Biochemist: The target is an MbcA/ParS/Xre antitoxin family protein from an unclassified Aliiroseovarius, possibly just one domain of it: MSNDDTKADIAEKAAILTKTALRAADQLGVCSNALGKILGVSASQISRFNAGAAVIDPRSKAGELAGLFLRAHQSLVTISGGNDGVARSWVSSPNIALGARPVDQMTTVKGLIQVVAYLDTRREPF

The starting binder is an antibody Fv: VH: EVQLVESGGGLVQPGGSLRLSCAASGYIIEKSLTHWVRQAPGKGLEWVARVIPGLGTTSYNQKFKGRFTLSVDNSKNTAYLQMNSLRAEDTAVYYCARGALRWWGQGTLVTVSS VL: DIQMTQSPSSLSASVGDRVTITCRSSQSIGKFLGNSLLHWYQQKPGKAPKLLIYTASKLQSGVPSRFSGSGSGTDFTLTISSLQPEDFATYFCSQSEDYSWTFGQGTKVEIK

Here is the predicted structure of the unmutated complex.
Amino acid sequence: MSNDDTKADIAEKAAILTKTALRAADQLGVCSNALGKILGVSASQISRFNAGAAVIDPRSKAGELAGLFLRAHQSLVTISGGNDGVARSWVSSPNIALGARPVDQMTTVKGLIQVVAYLDTRREPF
Amino acid sequence: EVQLVESGGGLVQPGGSLRLSCAASGYIIEKSLTHWVRQAPGKGLEWVARVIPGLGTTSYNQKFKGRFTLSVDNSKNTAYLQMNSLRAEDTAVYYCARGALRWWGQGTLVTVSS
Amino acid sequence: DIQMTQSPSSLSASVGDRVTITCRSSQSIGKFLGNSLLHWYQQKPGKAPKLLIYTASKLQSGVPSRFSGSGSGTDFTLTISSLQPEDFATYFCSQSEDYSWTFGQGTKVEIK
């Protein structure tokens, strides 16, 4: 009970991570090209994720980047009260503190961390 | 009940160093933003530094040019502000604050004088 | 950094008066997810600041309804509709739009 159960749990976590990342990108209006840059994978790998032909390994660099991307998405959901239009508009609009559009900032590791930090400082309750 | 208690203030000579403490209770310091904000006598409020939980990134007001360092000891639920190369203009009450600056400590006075 | 300028720097008013304090930013405070990141604090002598109004117009829990905030862009206003003796204090605006989180220089309200 045993390595097979542990492997099944890991595989399910990878599938959930993949589906959740793709759904978050869709909700934020992040296109496949941008998502590939955010996760550090090719456009063809994004296509394989969408088709169910591959999953993101949670322990890979793409998995770590997906975790950060999802943290940003969860913060946006929290702050916006689930308003997808507000969240999409923010992701695509130039931001004074970031010096760029958040979607563009997220395409580098440093920029993604900066977007997560920006959102983390603003989701605390008043 | 959320409380923040600053300590470590006092009189120090110019060029000296001082470490301030912010003891937090009623919450886990690692789970919330911690800030330092100062106020010179008779003056307004000035943001000094903050640390972002989980990421470990610290942001500083550039005015201080690396003289101040914020750190956190999660095992003691305490944040610190290390202040070096102190100048007379650093004389102020130093507050720690939590989150979106809703919860504030009572402040600790730092006086930099010969 | 976004600089915040308050007006007036001080004022005197009688109990019952309507008091208005303005705060102007050097750059537009855009709406972040529907909220202008502009806040108002009250500070009494010897005490830490107390949050009154957050995101331009929302009243913090426990704050009397005579306090209100309004504004957008670069111009924001704190209004006390009927000044009370306990409102003697200094009032600060602050912005959290960029990373600097700067404060206005303060407005001292004295009751006559």
């Amino acid at each position: 009970m045993s390595n097979d159960d542990t492997k099944a749990d890991i595989a399910e976590k990878a599938a959930i991570l993949t589906k959740t990342a793709l759904r978050a990108a869709d909700q934020l209006g992040v296109c496949s090209n941008a998502l590939g840059k955010i996760l550090g994978v090719s456009a063809s790998q994004i296509s394989r994720f969408n088709a169910g032909a591959a999953v993101i390994d949670p322990r890979s660099k793409a998995g770590e980047l997906a975790g950060l991307f999802l943290r940003a998405h969860q913060s946006l959901v929290t702050i916006s009260g689930g308003n997808d239009g507000v969240a999409r508009s923010w992701v695509s609009s130039p931001n004074i503190a970031l010096g760029a559009r958040p979607v563009d900032q997220m395409t580098t590791v440093k920029g993604l961390i900066q977007v997560v930090a920006y959102l983390d400082t603003r989701r605390e309750p008043f | 009940e959320v409380q923040l208690v600053e300590s470590g203030g006092g009189l120090v000579q110019p060029g000296g160093s001082l470490r301030l403490s912010c003891a937090a209770s009623g919450y886990i310091i690692e789970k919330s933003l911690t800030h330092w904000v100062r106020q010179a006598p008779g003056k307004g409020l000035e943001w000094v530094a903050r640390v972002i939980p989980g990421l470990g990134t610290t942001s500083y007001n550039q005015k201080f040019k690396g003289r101040f360092t914020l750190s956190v000891d999660n095992s003691k639920n305490t944040a610190y502000l290390q202040m070096n190369s102190l100048r007379a203009e650093d004389t102020a009450v130093y507050y720690c604050a939590r989150g979106a600056l809703r919860w504030w400590g009572q402040g600790t006075l730092v006086t930099v004088s010969s | 950094d976004i600089q915040m300028t308050q007006s007036p720097s001080s004022l005197s008013a009688s109990v019952g008066d309507r008091v208005t304090i303005t705060c102007r930013s050097s750059q537009s405070i855009g709406k972040f997810l529907g909220n202008s990141l502009l806040h108002w604090y009250q500070q009494k002598p010897g005490k830490a600041p107390k949050l009154l109004i957050y995101t331009a117009s929302k009243l913090q829990s426990g704050v009397p309804s005579r306090f209100s905030g309004s504004g957008s862009g670069t111009d924001f206003t704190l209004t006390i509709s009927s000044l009370q003796p306990e409102d003697f204090a200094t009032y600060f605006c602050s912005q959290s739009e960029d990373y600097s989180w700067t404060f206005g220089q303060g407005t001292k309200v004295e009751i006559k």

How does it sit?

Structural biologist: All structures here are predicted, and all outcomes are computed from them rather than measured. Numbering runs sequentially along each chain; H: and L: mark the heavy and light chains, and target residues have no prefix.

The Fv covers the target's last helix and tail. H:I52 and H:L55 lie against the helix around A117, while H:S32 hydrogen-bonds to E124. The terminal F126 sits among residues from both chains, including H:R102, L:H39 and L:Y54. L:F32 and L:L33 occupy a largely hydrophobic patch around I79 and W90, and the CDR-L3 backbone hydrogen-bonds to R122.

Biochemist: The first step combines H:L33→V in CDR-H1 with L:S28→Y in CDR-L1. What happens?

Structural biologist: The pair is computed to be strongly favorable, and this design becomes the parent for the next step. Valine packs against T121 and E124 as leucine does, but lacks the backbone hydrogen bond to E124. L:S28 only grazes I96, and its replacement has no steady contact. Hydrogen bonds from L:Q60 to F126 and L:Y99 to Q114 also disappear. These contacts don't explain the gain, and neither substitution can be credited alone.

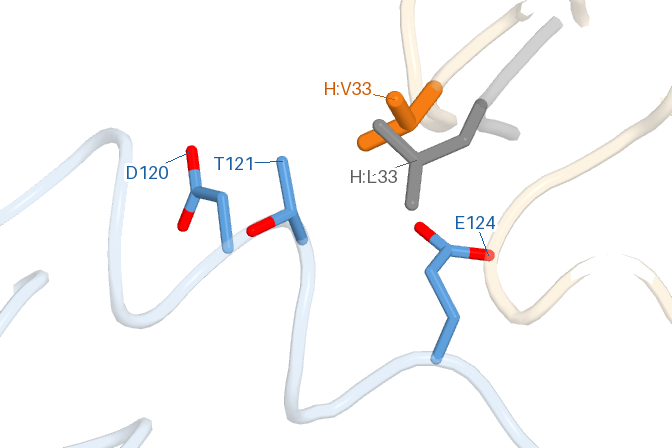
H:L33→V, with the old side chain in gray, the new one in orange, and target residues D120, T121 and E124 in blue. In every panel, a dashed line is a polar contact in that particular model; the discussion ignores those that don't recur across predictions.

Biochemist: What about H:A100→V in CDR-H3 with L:Y99→W in CDR-L3?

Structural biologist: That is computed to be about neutral, so the parent stays. Valine keeps alanine's contact with F126 and reaches R122. Where the parent's tyrosine just brushes A97, tryptophan hydrogen-bonds to its backbone and lies against A97, Q114, A117 and Y118. A more extensive interface need not be a better one.

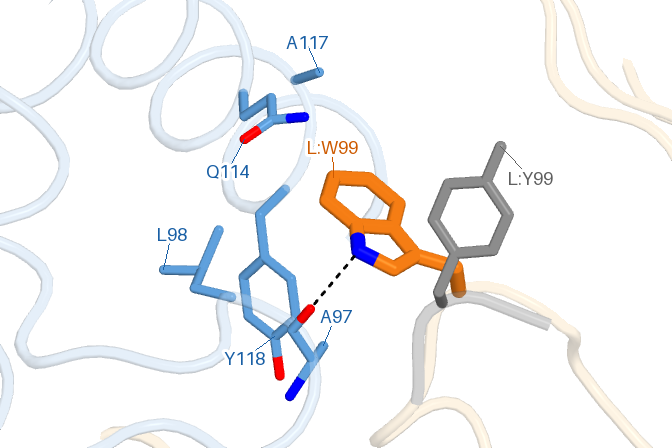
L:Y99→W with target residues A97, Q114, A117 and Y118.

Biochemist: And H:S32→R in CDR-H1 together with H:R102→A in CDR-H3?

Structural biologist: This step is computed to be strongly unfavorable and is dropped. The new arginine turns serine's hydrogen bond with E124 into a salt bridge. Alanine, however, gives up H:R102's packing and hydrogen bond with F126, and H:A100, L:H39 and L:L51 lose F126 too. Disruption around that ring is a plausible cause, though the two substitutions aren't separated.

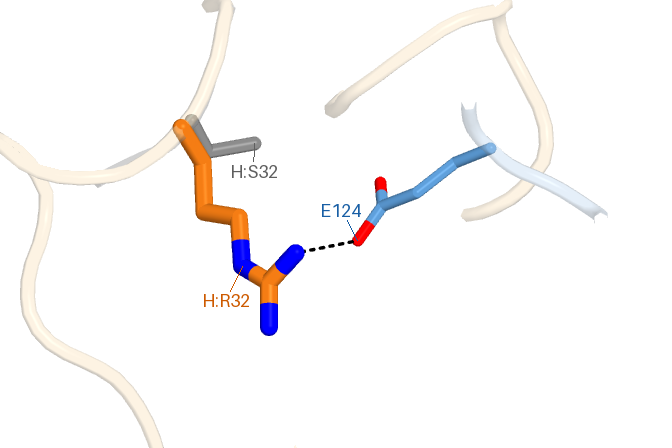
H:S32→R beside target residue E124.

Biochemist: How does H:S32→E fare with L:F32→P in CDR-L1?

Structural biologist: Together they are computed to be strongly unfavorable, and the parent stands. The Fv adopts a different pose. L:F32 normally nestles against I79, W90, Y118, L119 and R122, whereas proline ends up on A54 and V55. Serine's bond to E124 is gone, and the glutamate sits near the like-charged D9. Losing the aromatic ring or bringing an acid toward E124 could each undermine the original pose.

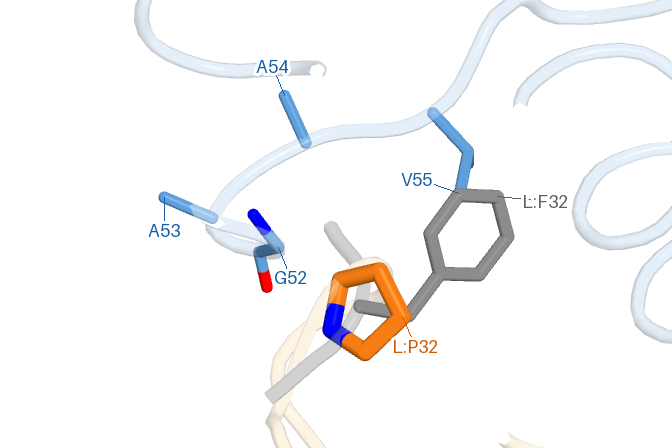
L:F32→P near target residues A54 and V55, with the old binder laid onto the new pose.

Biochemist: What does L:F32→I do by itself?

Structural biologist: It is computed to be unfavorable and isn't kept. Isoleucine retains W90 and Y118 but no longer reaches I79, L119 or R122. Hydrophobicity alone seems insufficient, as a smaller, branched side chain covers less of this patch than a flat ring.

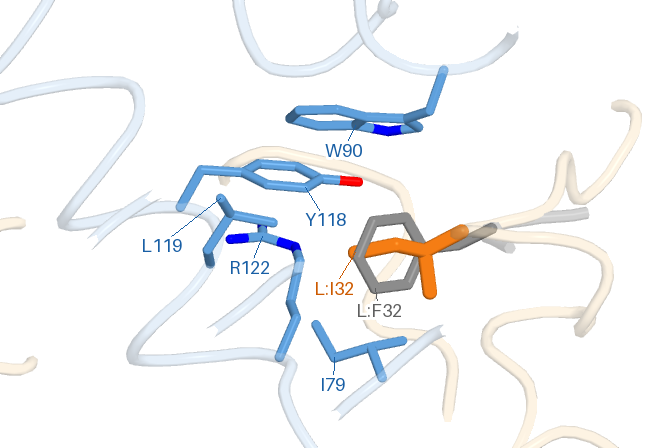
L:F32→I among target residues I79, W90, Y118, L119 and R122.

Biochemist: And L:W101→N, in CDR-L3?

Structural biologist: The parent stays, because this too is computed to be unfavorable. Tryptophan rests against T121 and R122, while asparagine makes no lasting target contact. The small amide probably leaves the end of the helix less well covered.

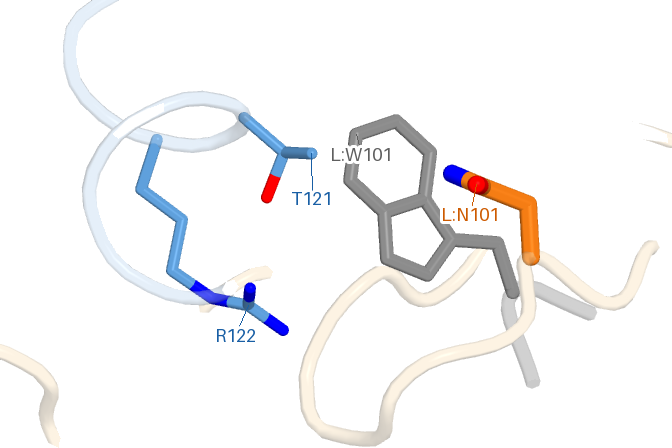
L:W101→N with target residues T121 and R122.

Biochemist: What comes of L:F32→Y?

Structural biologist: Tyrosine is computed to be strongly unfavorable and is discarded. The prediction settles on no reliable arrangement, so there are no new contacts to interpret. The only chemical difference is a hydroxyl, which may be hard to fit or bury where phenylalanine meets I79, W90 and L119.

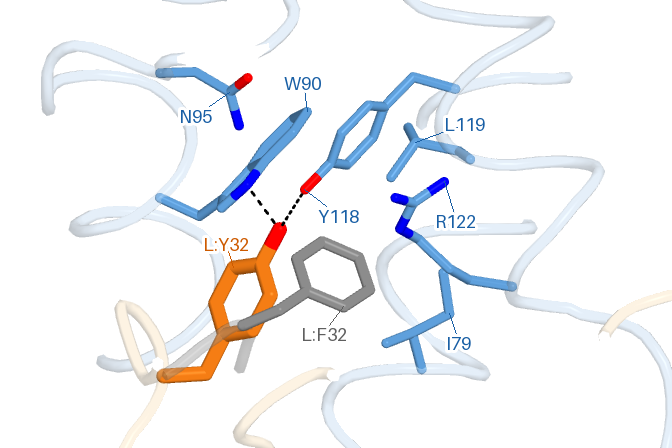
L:F32→Y with target residues I79, W90, N95, Y118, L119 and R122.

Biochemist: Back in CDR-H1, what about H:V33→R?

Structural biologist: That substitution is computed to be strongly unfavorable, so valine stays. The Fv can't be placed with confidence. Valine fits against T121 and E124, and a long, charged arginine may not be accommodated there despite the nearby acid.

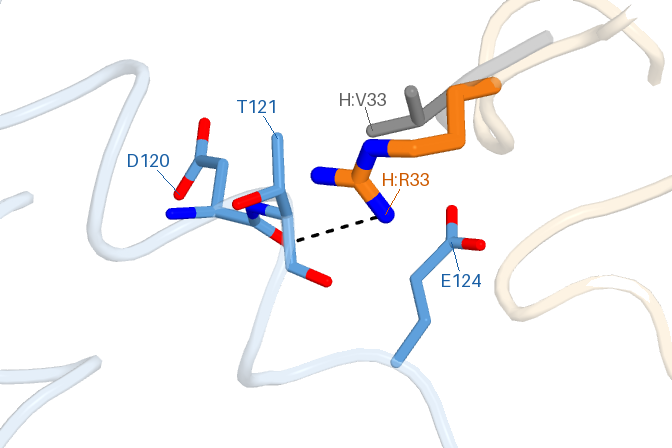
H:V33→R with target residues D120, T121 and E124.

Biochemist: Suppose H:L55→M in CDR-H2 comes with H:R102→Q?

Structural biologist: The combination is computed to be strongly unfavorable and is set aside. Again the pose is uncertain. In the parent, H:L55 touches V116 and A117 and H:R102 holds F126, so the step alters both a helix contact and a tail contact. Either or both could matter.

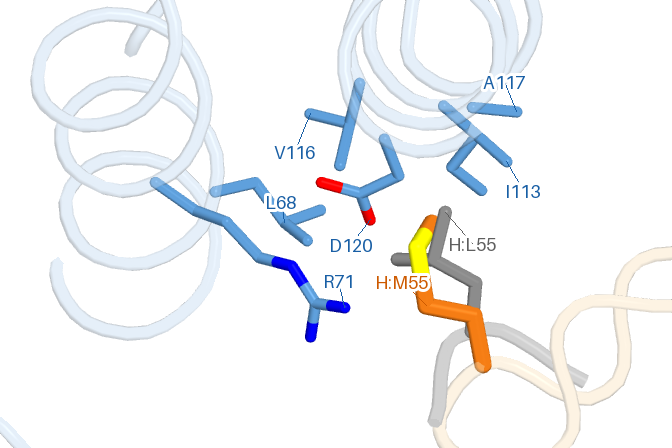
H:L55→M with target residues R71, I113, V116 and A117.

Biochemist: And H:S32→L alone?

Structural biologist: Leucine here is computed to be strongly unfavorable, leaving the parent unchanged. No dependable pose emerges. Its side chain cannot replace serine's hydrogen bond to E124, which suggests that the position suits something small and polar.

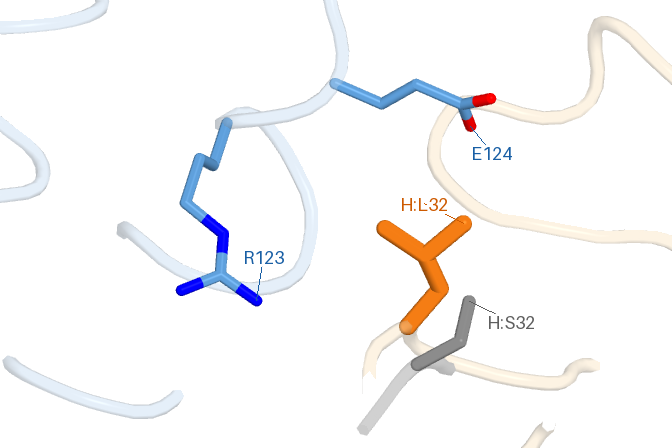
H:S32→L with target residues R123 and E124.

Biochemist: What happens with H:G54→S in CDR-H2 and L:L37→Y in CDR-L1?

Structural biologist: This pair is computed to be favorable and gives the new parent. Glycine scarcely meets R71, but serine hydrogen-bonds to it through both backbone and side chain. Tyrosine keeps leucine's contact with R122 and adds F126, bringing another aromatic ring to the tail. Elsewhere H:W103 gains P125, while a few contacts go, including L:D98's backbone bond to R122. Both substitutions make chemical sense, but their shares are unknown.

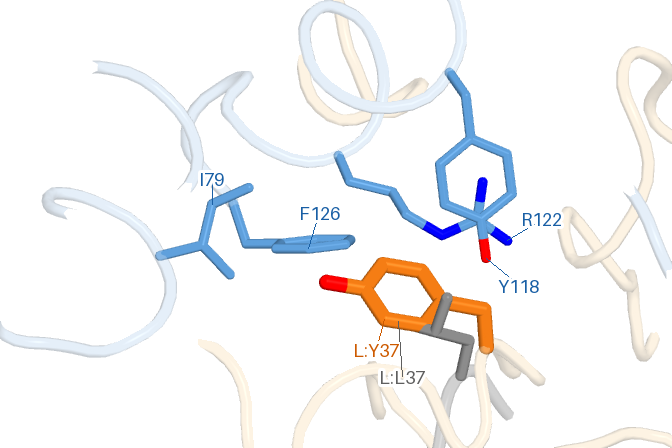
L:L37→Y with target residues I79, Y118, R122 and F126.

Biochemist: How about L:E97→Q in CDR-L3?

Structural biologist: It is computed to be unfavorable, and glutamate is retained. In this parent, L:E97 makes both a backbone hydrogen bond and a salt bridge with R122. Glutamine keeps the backbone bond and adds one to Y118, but has no charge. The salt bridge appears to be worth more than the hydrogen bonds gained.

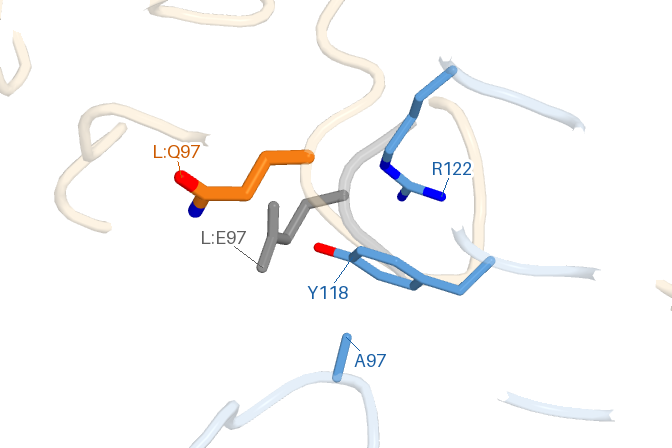
L:E97→Q with target residues A97, Y118 and R122.

Biochemist: What does H:V33→Q do?

Structural biologist: Glutamine is computed to be favorable and is carried forward. Valine in this parent packs against E124 and makes a backbone hydrogen bond to it. Glutamine preserves both, and adds packing and a hydrogen bond with T121; H:R50 also switches from touching T121 to hydrogen-bonding with it. A neutral amide seems to have the right reach and polarity for that threonine.

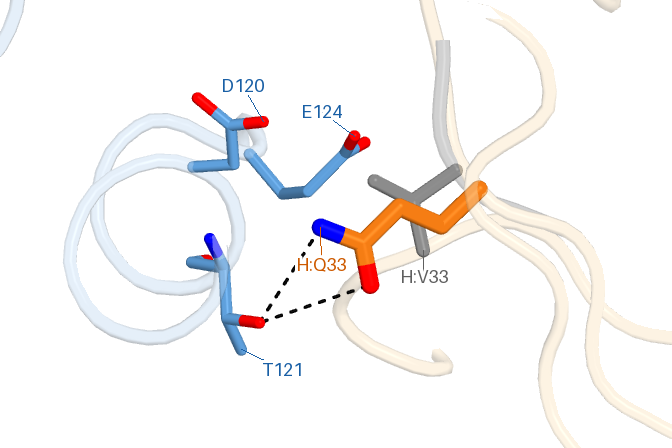
H:V33→Q with target residues D120, T121 and E124.

Biochemist: And L:F32→I on this parent?

Structural biologist: Here it is computed to be strongly unfavorable, so phenylalanine stays. Isoleucine holds on to Y118 alone, losing I79, W90, L119 and R122. H:Q33's backbone bond to E124 and H:W103's contact with P125 also go, hinting that a poor fit here spreads across the interface.

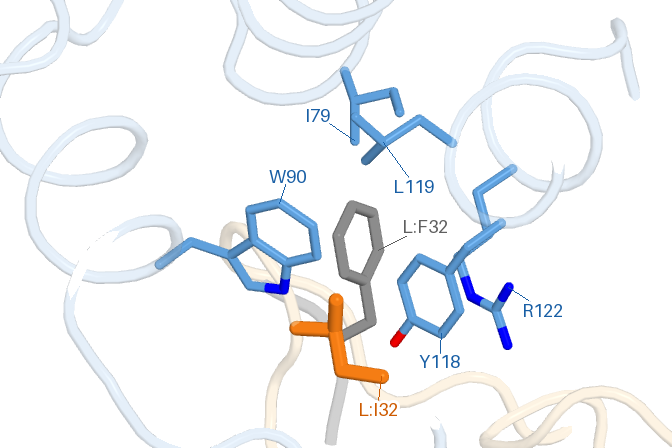
L:F32→I with target residues I79, W90, Y118, L119 and R122.

Biochemist: What about H:L55→M on its own?

Structural biologist: The step is computed to be strongly unfavorable and isn't adopted. Leucine now contacts R71, I113, V116 and A117, whereas methionine keeps only R71 and V116. The branched leucine probably matches this helix surface better than a flexible, linear chain.

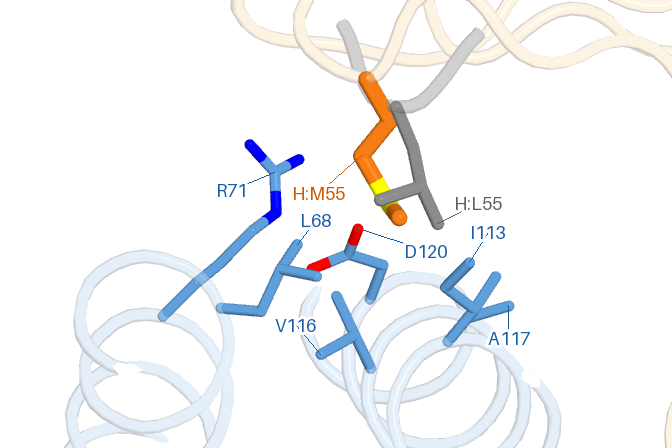
H:L55→M with target residues R71, I113, V116 and A117.

Biochemist: Which design is best overall?

Structural biologist: The one carrying H:L33→Q, H:G54→S, L:S28→Y and L:L37→Y. Relative to the start it is computed to be strongly favorable, and its interface is predicted with confidence. Its sequence is: VH: EVQLVESGGGLVQPGGSLRLSCAASGYIIEKSQTHWVRQAPGKGLEWVARVIPSLGTTSYNQKFKGRFTLSVDNSKNTAYLQMNSLRAEDTAVYYCARGALRWWGQGTLVTVSS VL: DIQMTQSPSSLSASVGDRVTITCRSSQYIGKFLGNSYLHWYQQKPGKAPKLLIYTASKLQSGVPSRFSGSGSGTDFTLTISSLQPEDFATYFCSQSEDYSWTFGQGTKVEIK

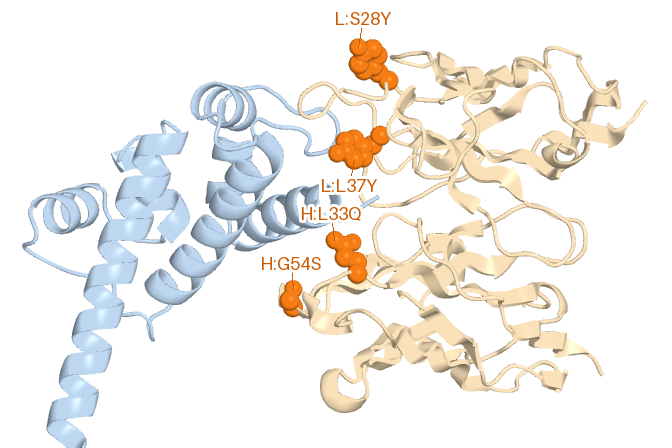
The whole final complex, with the target in pale blue, the binder in pale orange and side chains that differ from the start as orange spheres.

Biochemist: So what does this target want from a binder?

Structural biologist: The predictions favor closely fitted hydrophobic side chains: phenylalanine at L:32 against the I79, W90 and Y118 patch, leucine at H:55 along I113, V116 and A117, and tryptophan at L:101 against T121. Around those, they favor matched polar partners: a small serine at H:32 for E124, glutamine at H:33 for T121, and a negative charge at L:97 for R122. The best design also has H:S54 bonding to R71, with L:Y37 and H:R102 against F126, although the evidence for these comes only from paired substitutions.

They argue against isoleucine or tyrosine at L:32, methionine at H:55, a small amide at L:101, bulk at H:32, arginine at H:33 and a neutral amide at L:97. At the hydrophobic positions, even a conservative-looking substitution can carry a large predicted cost.